The target is a CENP-V/GFA domain-containing protein with the sequence: MPILGSCQCKAVQYEVSELDGPMWNCFCQTCRKSHAADHNTAAKVKSENFKLISGEDVLHSFESTPGKLRWFCSRCGSHVYAERPANPEMKVLRAGTFDTDPGSAPMSNVWLSHARPWLAHDPAKENFEEFP

The starting design is a 79-residue minibinder with the sequence: GKQEIKERFEHMLNVLDDTIDGPLTPKEMEKILKHAAKFIKELKKEGMSKKELRDIVKLYLADTGYVEELRKEILKLIN

The site is a set of strands and their adjoining loops. The binder's first helix lies across target W24 and V110, while its D17 and D18 form salt bridges with a basic patch of target K44, K68 and R84. Its second helix meets target E130 and F131, and its third reaches target D20 and M90. All complexes described here are computed models, and the outcomes are predictions drawn from them, not measurements. Mutations are made in the binder, and each candidate is compared with the running best, initially the starting design.

The first candidate combines H to T at position 11 with L to K at position 16, and is less likely to bind, by the model. In the first helix, binder H11 rests against target P22, W24, M107 and P132 and hydrogen-bonds to S108, while binder L16 covers target F131. The candidate cannot be placed reliably on the target, so its new contacts are unknown, and either mutation could be responsible.

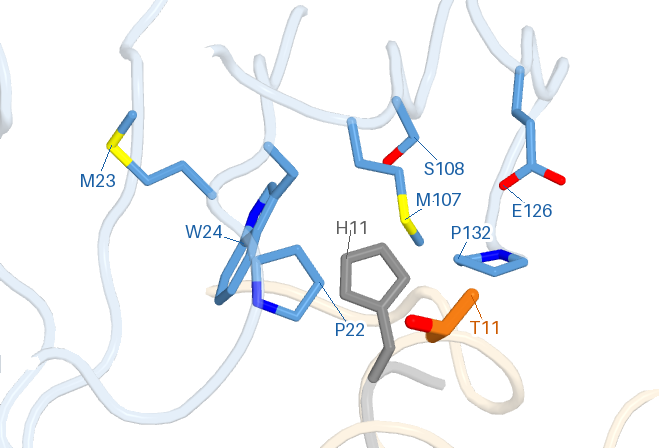
H to T at position 11, overlaid on the earlier pose near target P22, W24, M107 and S108, with the old side chain gray, the new one orange and target residues blue. Each close-up shows one of several predicted models, with close polar atoms joined by dashes; the discussion ignores those that don't recur across predictions.

R to E at position 8 leaves predicted binding about the same. This first-helix arginine forms a salt bridge with target E126, whereas glutamate finds no lasting partner. The bridge appears dispensable, and the starting design remains the running best.

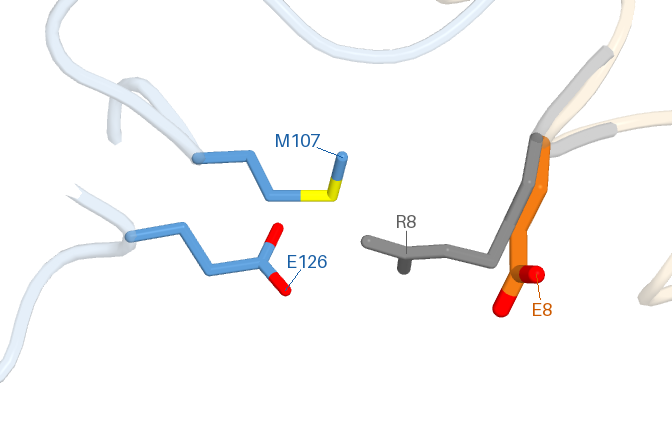
R to E at position 8, with target M107 and E126.

A to G at position 62 also makes little predicted difference and is not kept. Without its methyl group, this loop residue only grazes target R84. Binder T64 gains hydrogen bonding to that arginine, which may offset the lost packing.

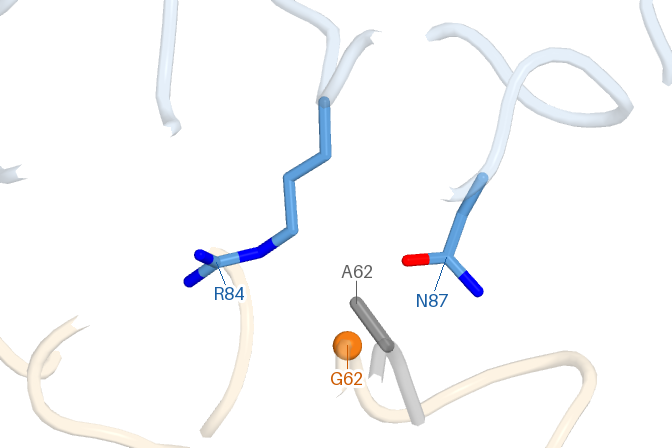
A to G at position 62, beside target R84 and N87.

Together, H to R at position 35 and Y to R at position 60 are predicted to strengthen binding greatly. In the second helix, binder H35 hardly reaches the target, but R35 lies against target F131 and hydrogen-bonds to the backbone of P132. In the third helix, binder R60 turns the tyrosine's hydrogen bond with target D20 into a salt bridge and stays against M90. Arginine's reach and charge plausibly suit both places, though their shares cannot be separated. The pair enters the running best.

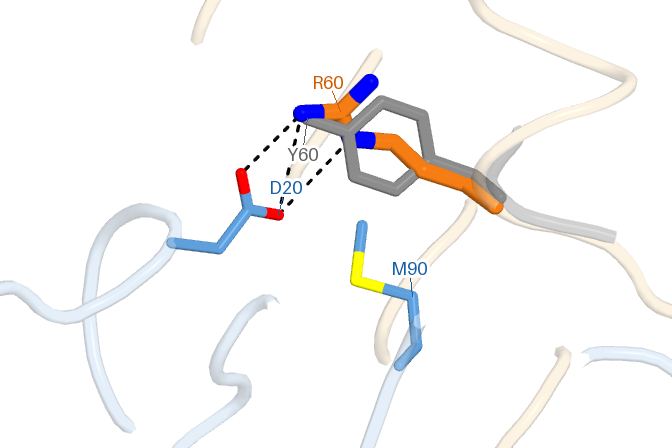
Y to R at position 60, with target D20 and M90.

With K to R at position 58, the design is about as likely to bind, by the model. Either side chain on the third helix merely brushes target N87, and lysine stays.

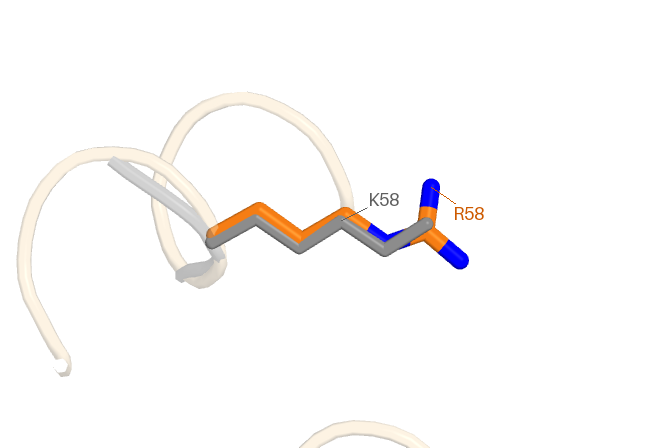
K to R at position 58, with no target residue near enough to draw.

V to I at position 15 is predicted to strengthen binding and is carried forward. Both residues sit in the first helix against target W24, V110 and P132, so the extra carbon probably fills this nonpolar space more fully. Binder L24 and E28 also settle against target F131, although binder K31 loses its salt bridge to target E130.

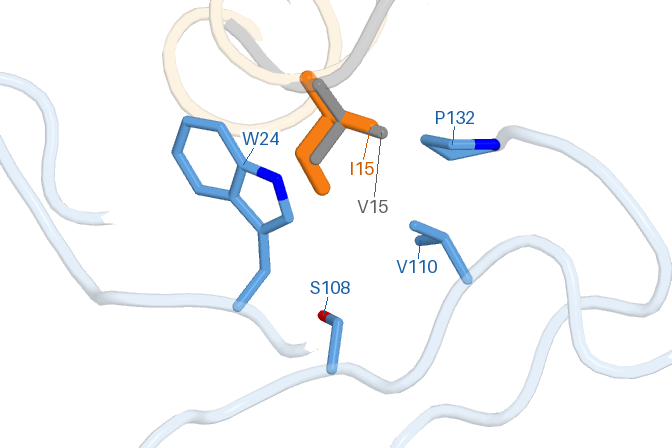
V to I at position 15, among target W24, V110 and P132.

On this new running best, K to R at position 58 again leaves predicted binding essentially unchanged. Arginine makes only the same glancing contact with target N87 and is not adopted.

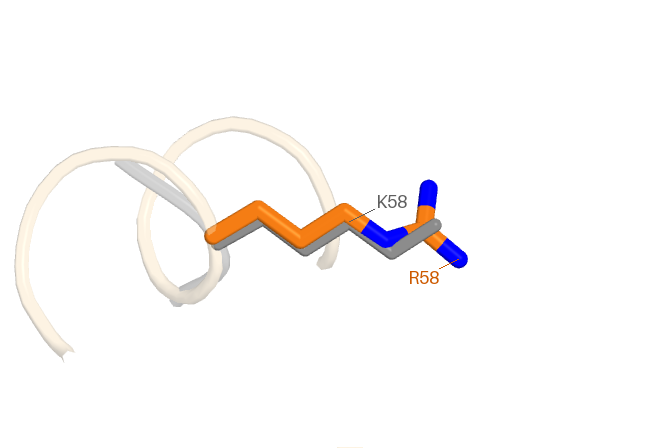
K to R at position 58, with no target residue within drawing range.

D to P at position 21 has little effect on predicted binding. The loop aspartate hydrogen-bonds to target T30 and, through backbone, to T65, while proline leans on target W111 instead. Polar contacts seem to be traded evenly for nonpolar packing, and the running best stands.

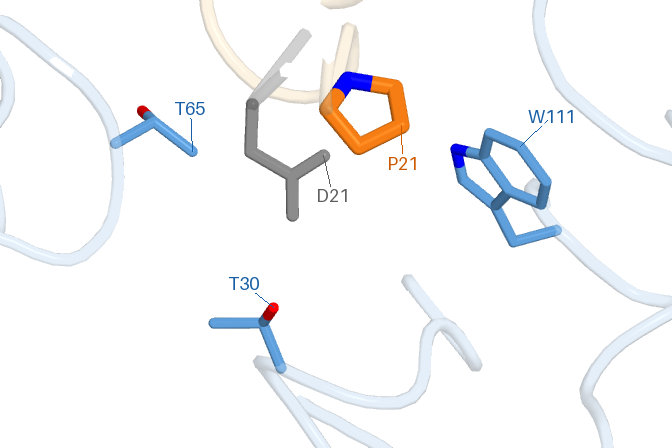
D to P at position 21, near target T30, T65 and W111.

A candidate with D to N at position 18 and R to L at position 35 is less likely to bind, by the model. Neutral binder N18 stays against target W24 and keeps a backbone hydrogen bond with K68, but loses the K68 salt bridge and the contact with V92. Binder L35 scarcely reaches target P132, on which the arginine rests. Either loss could account for the result.

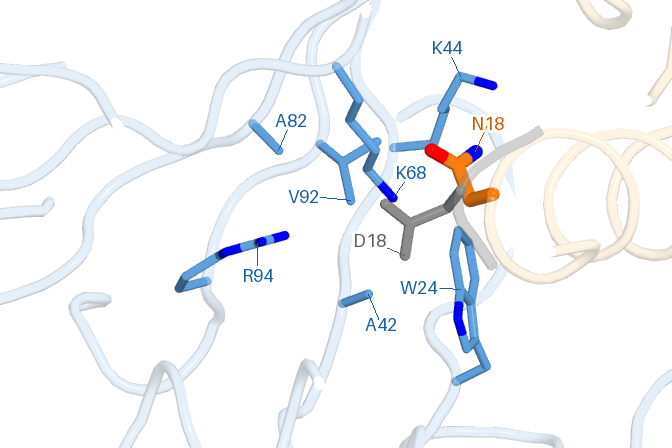
D to N at position 18, among target W24, K44, K68 and V92.

Pairing R to L at position 8 with R to I at position 35 is predicted to weaken binding. Binder L8 gives up the salt bridge to target E126, and binder I35 largely withdraws from target P132. Since glutamate at position 8 loses the same bridge without evident cost, suspicion falls on position 35, although neither mutation is tested alone.

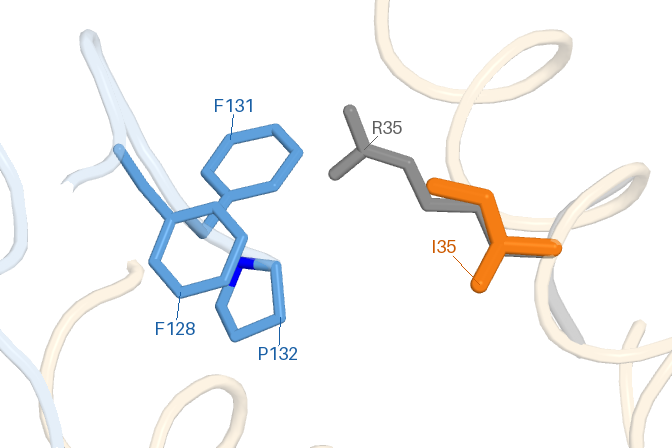
R to I at position 35, beside target F128, F131 and P132.

T to V at position 19 leaves predicted binding where it is. The first-helix threonine touches target W111, whereas the similarly shaped valine touches target F131. One aromatic neighbour apparently serves as well as the other, and threonine is retained.

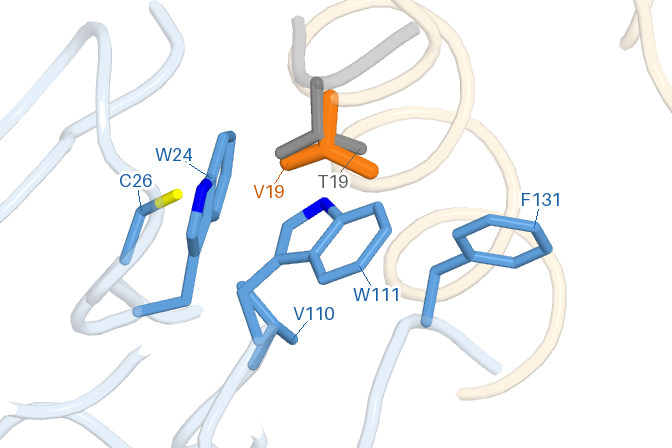
T to V at position 19, with target W24, W111 and F131.

With M to Y at position 12 and D to L at position 18, the design is far less likely to bind, by the model. In the running best, binder M12 touches target P132 and binder D18 pairs with target K68. No dependable arrangement emerges for the candidate. A bulky ring may crowd the proline, or leucine may sit poorly beside the basic patch, but both are conjecture.

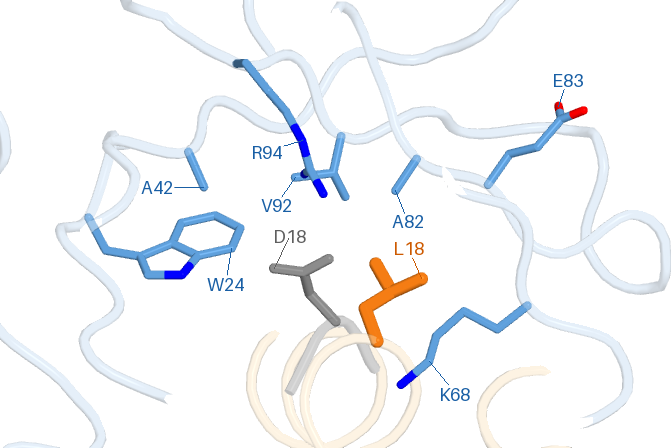
D to L at position 18, near target W24, K68, V92 and R94.

E to Q at position 28 makes the design more likely to bind, by the model. The second-helix glutamate lies close to target E130, putting like charges together. Glutamine hydrogen-bonds to E130 and keeps the contact with target F131, so the gain probably comes from turning repulsion into attraction with little change of shape. This candidate becomes the running best.

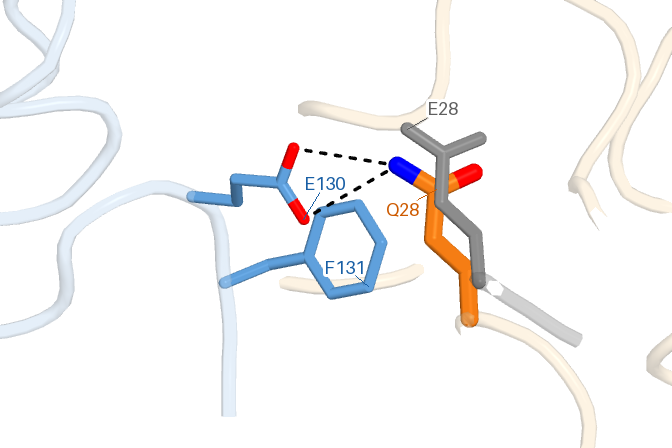
E to Q at position 28, with target E130 and F131.

V to A at position 67 is predicted to weaken binding. Valine in the fourth helix lies against target R84, while alanine makes no lasting contact, and binder A62 loses its hold on R84 too. Arginine has a long hydrocarbon stem, and nonpolar cover for it appears to matter here.

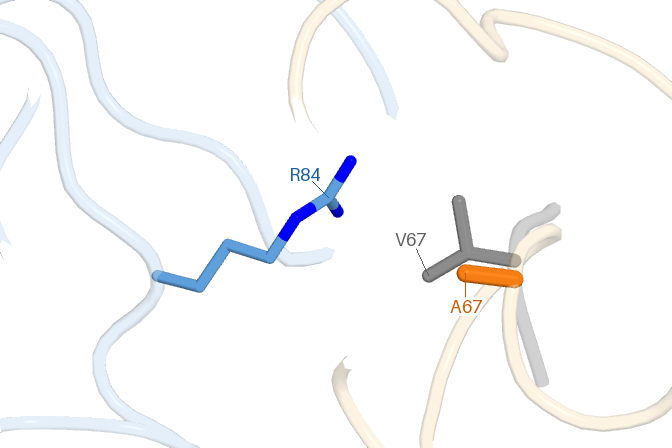
V to A at position 67, beside target R84.

Combining D to S at position 18 with K to R at position 58 leaves predicted binding about level, and neither is kept. Binder S18 preserves contact with target W24 and the backbone hydrogen bond with K68, but not the salt bridge, and binder R58 has no steady partner. The bridge therefore seems inessential, which suggests that the earlier asparagine candidate suffers more from its leucine at position 35.

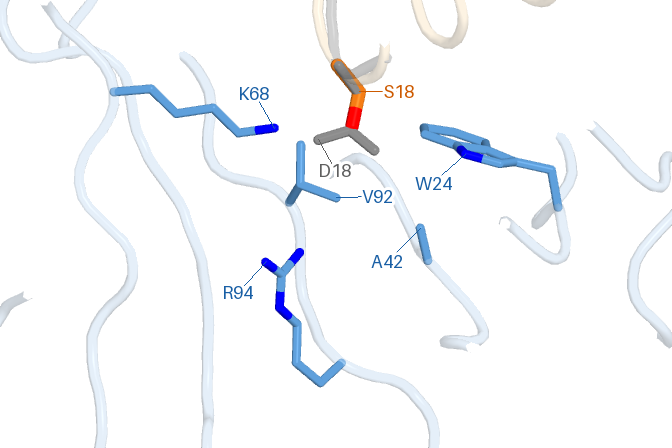
D to S at position 18, among target W24, K68 and V92.

L to K at position 16, now on its own, is predicted to weaken binding sharply. Like leucine, lysine touches target F131, and it even adds packing and a hydrogen bond at target P132, while binder L24 loses contact with F131. These changes do not explain so large an effect. A likely cause is the cost of placing a charge in nonpolar surroundings, which could also account for the first candidate.

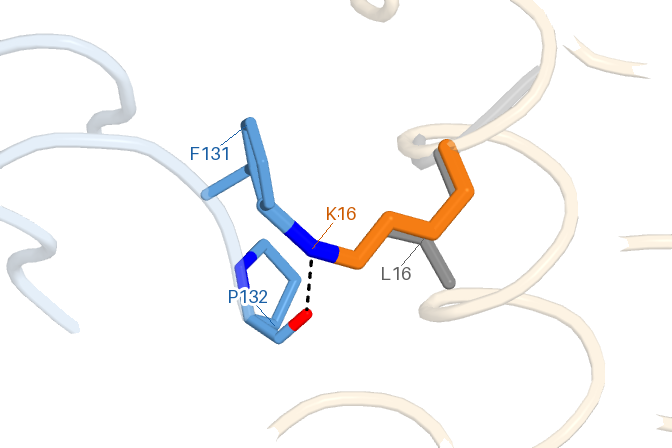
L to K at position 16, with target F131 and P132.

I to V at position 5 makes no appreciable difference to predicted binding. Neither residue, early in the first helix, engages the target steadily, and isoleucine stays.

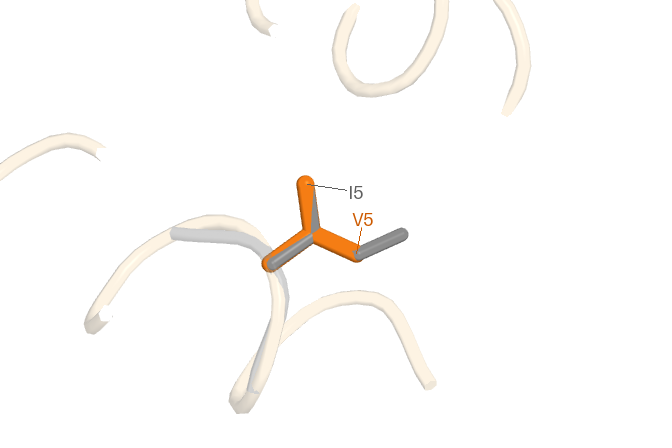
I to V at position 5, with no target residue close enough to show.

H to Y at position 11, together with G to I at position 65, is predicted to strengthen binding. Binder Y11 keeps the histidine's contacts with target P22, W24, M107 and S108, and adds hydrogen bonds to the backbone of target M23 and S108. In the loop, binder I65 rests on target P66, which glycine only skims. Both offer plausible gains, neither is isolated, and both join the running best.

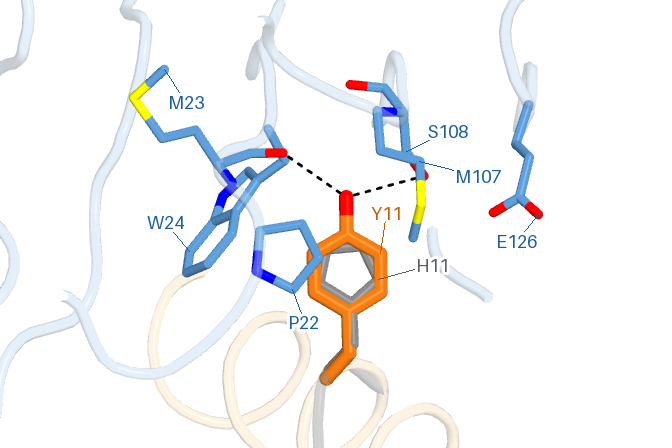
H to Y at position 11, among target P22, M23, W24, M107 and S108.

With I to Y at position 65, the design is about equally likely to bind, by the model. Tyrosine also rests on target P66 and adds a backbone hydrogen bond with target R84, but binder V67 loses contact with that arginine. The changes may cancel, and isoleucine is retained.

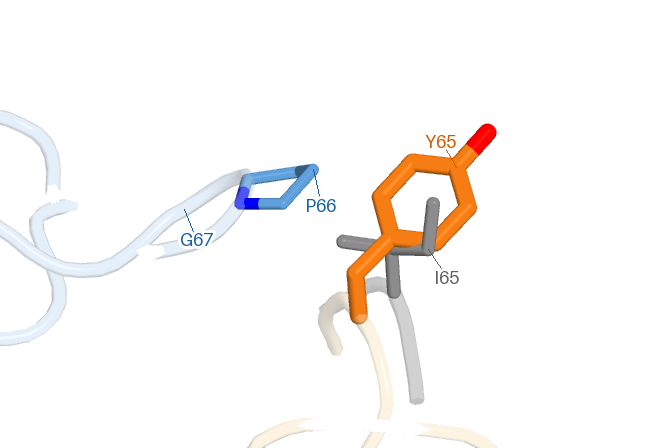
I to Y at position 65, beside target P66 and G67.

The best design overall carries Y11, I15, Q28, R35, R60 and I65, and is far more likely to bind than the start, by the model, with a confidently predicted interface. Its sequence is: GKQEIKERFEYMLNILDDTIDGPLTPKQMEKILKRAAKFIKELKKEGMSKKELRDIVKLRLADTIYVEELRKEILKLIN

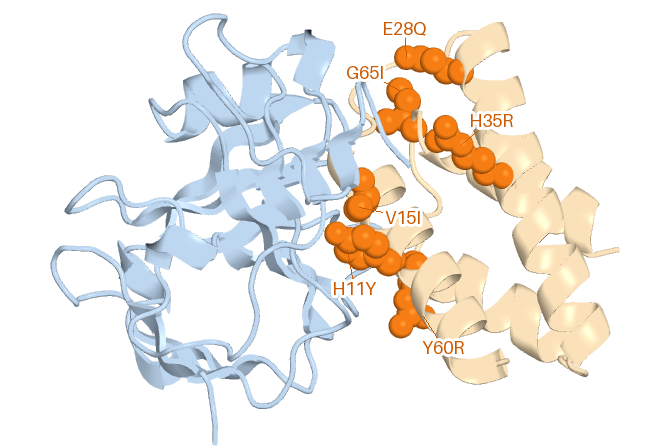
The whole final complex, with the target pale blue, the binder pale orange and side chains that differ from the start as orange spheres.

The predictions favor a binder whose first helix fits closely over target W24, V110, F131 and P132, with isoleucine at position 15 and leucine at 16. Around this nonpolar centre, they favor neutral glutamine at binder position 28, beside target E130, and valine at 67, against target R84. On the evidence of paired mutations, they also favor arginines at 35 and 60, reaching target P132 and D20, and tyrosine at 11, bonding to the target backbone, along with a sizeable side chain at 65 over target P66.

Binder positions 5, 8, 19, 21, 58 and 62 each tolerate a substitution, and position 18 accepts a small polar residue in place of aspartate, so not every modelled salt bridge needs preserving. The predictions argue against lysine at 16, a negative charge at 28 and trimming 67 to alanine. Less certainly, they disfavor branched nonpolar residues at 35 and the combination of tyrosine at 12 with leucine at 18.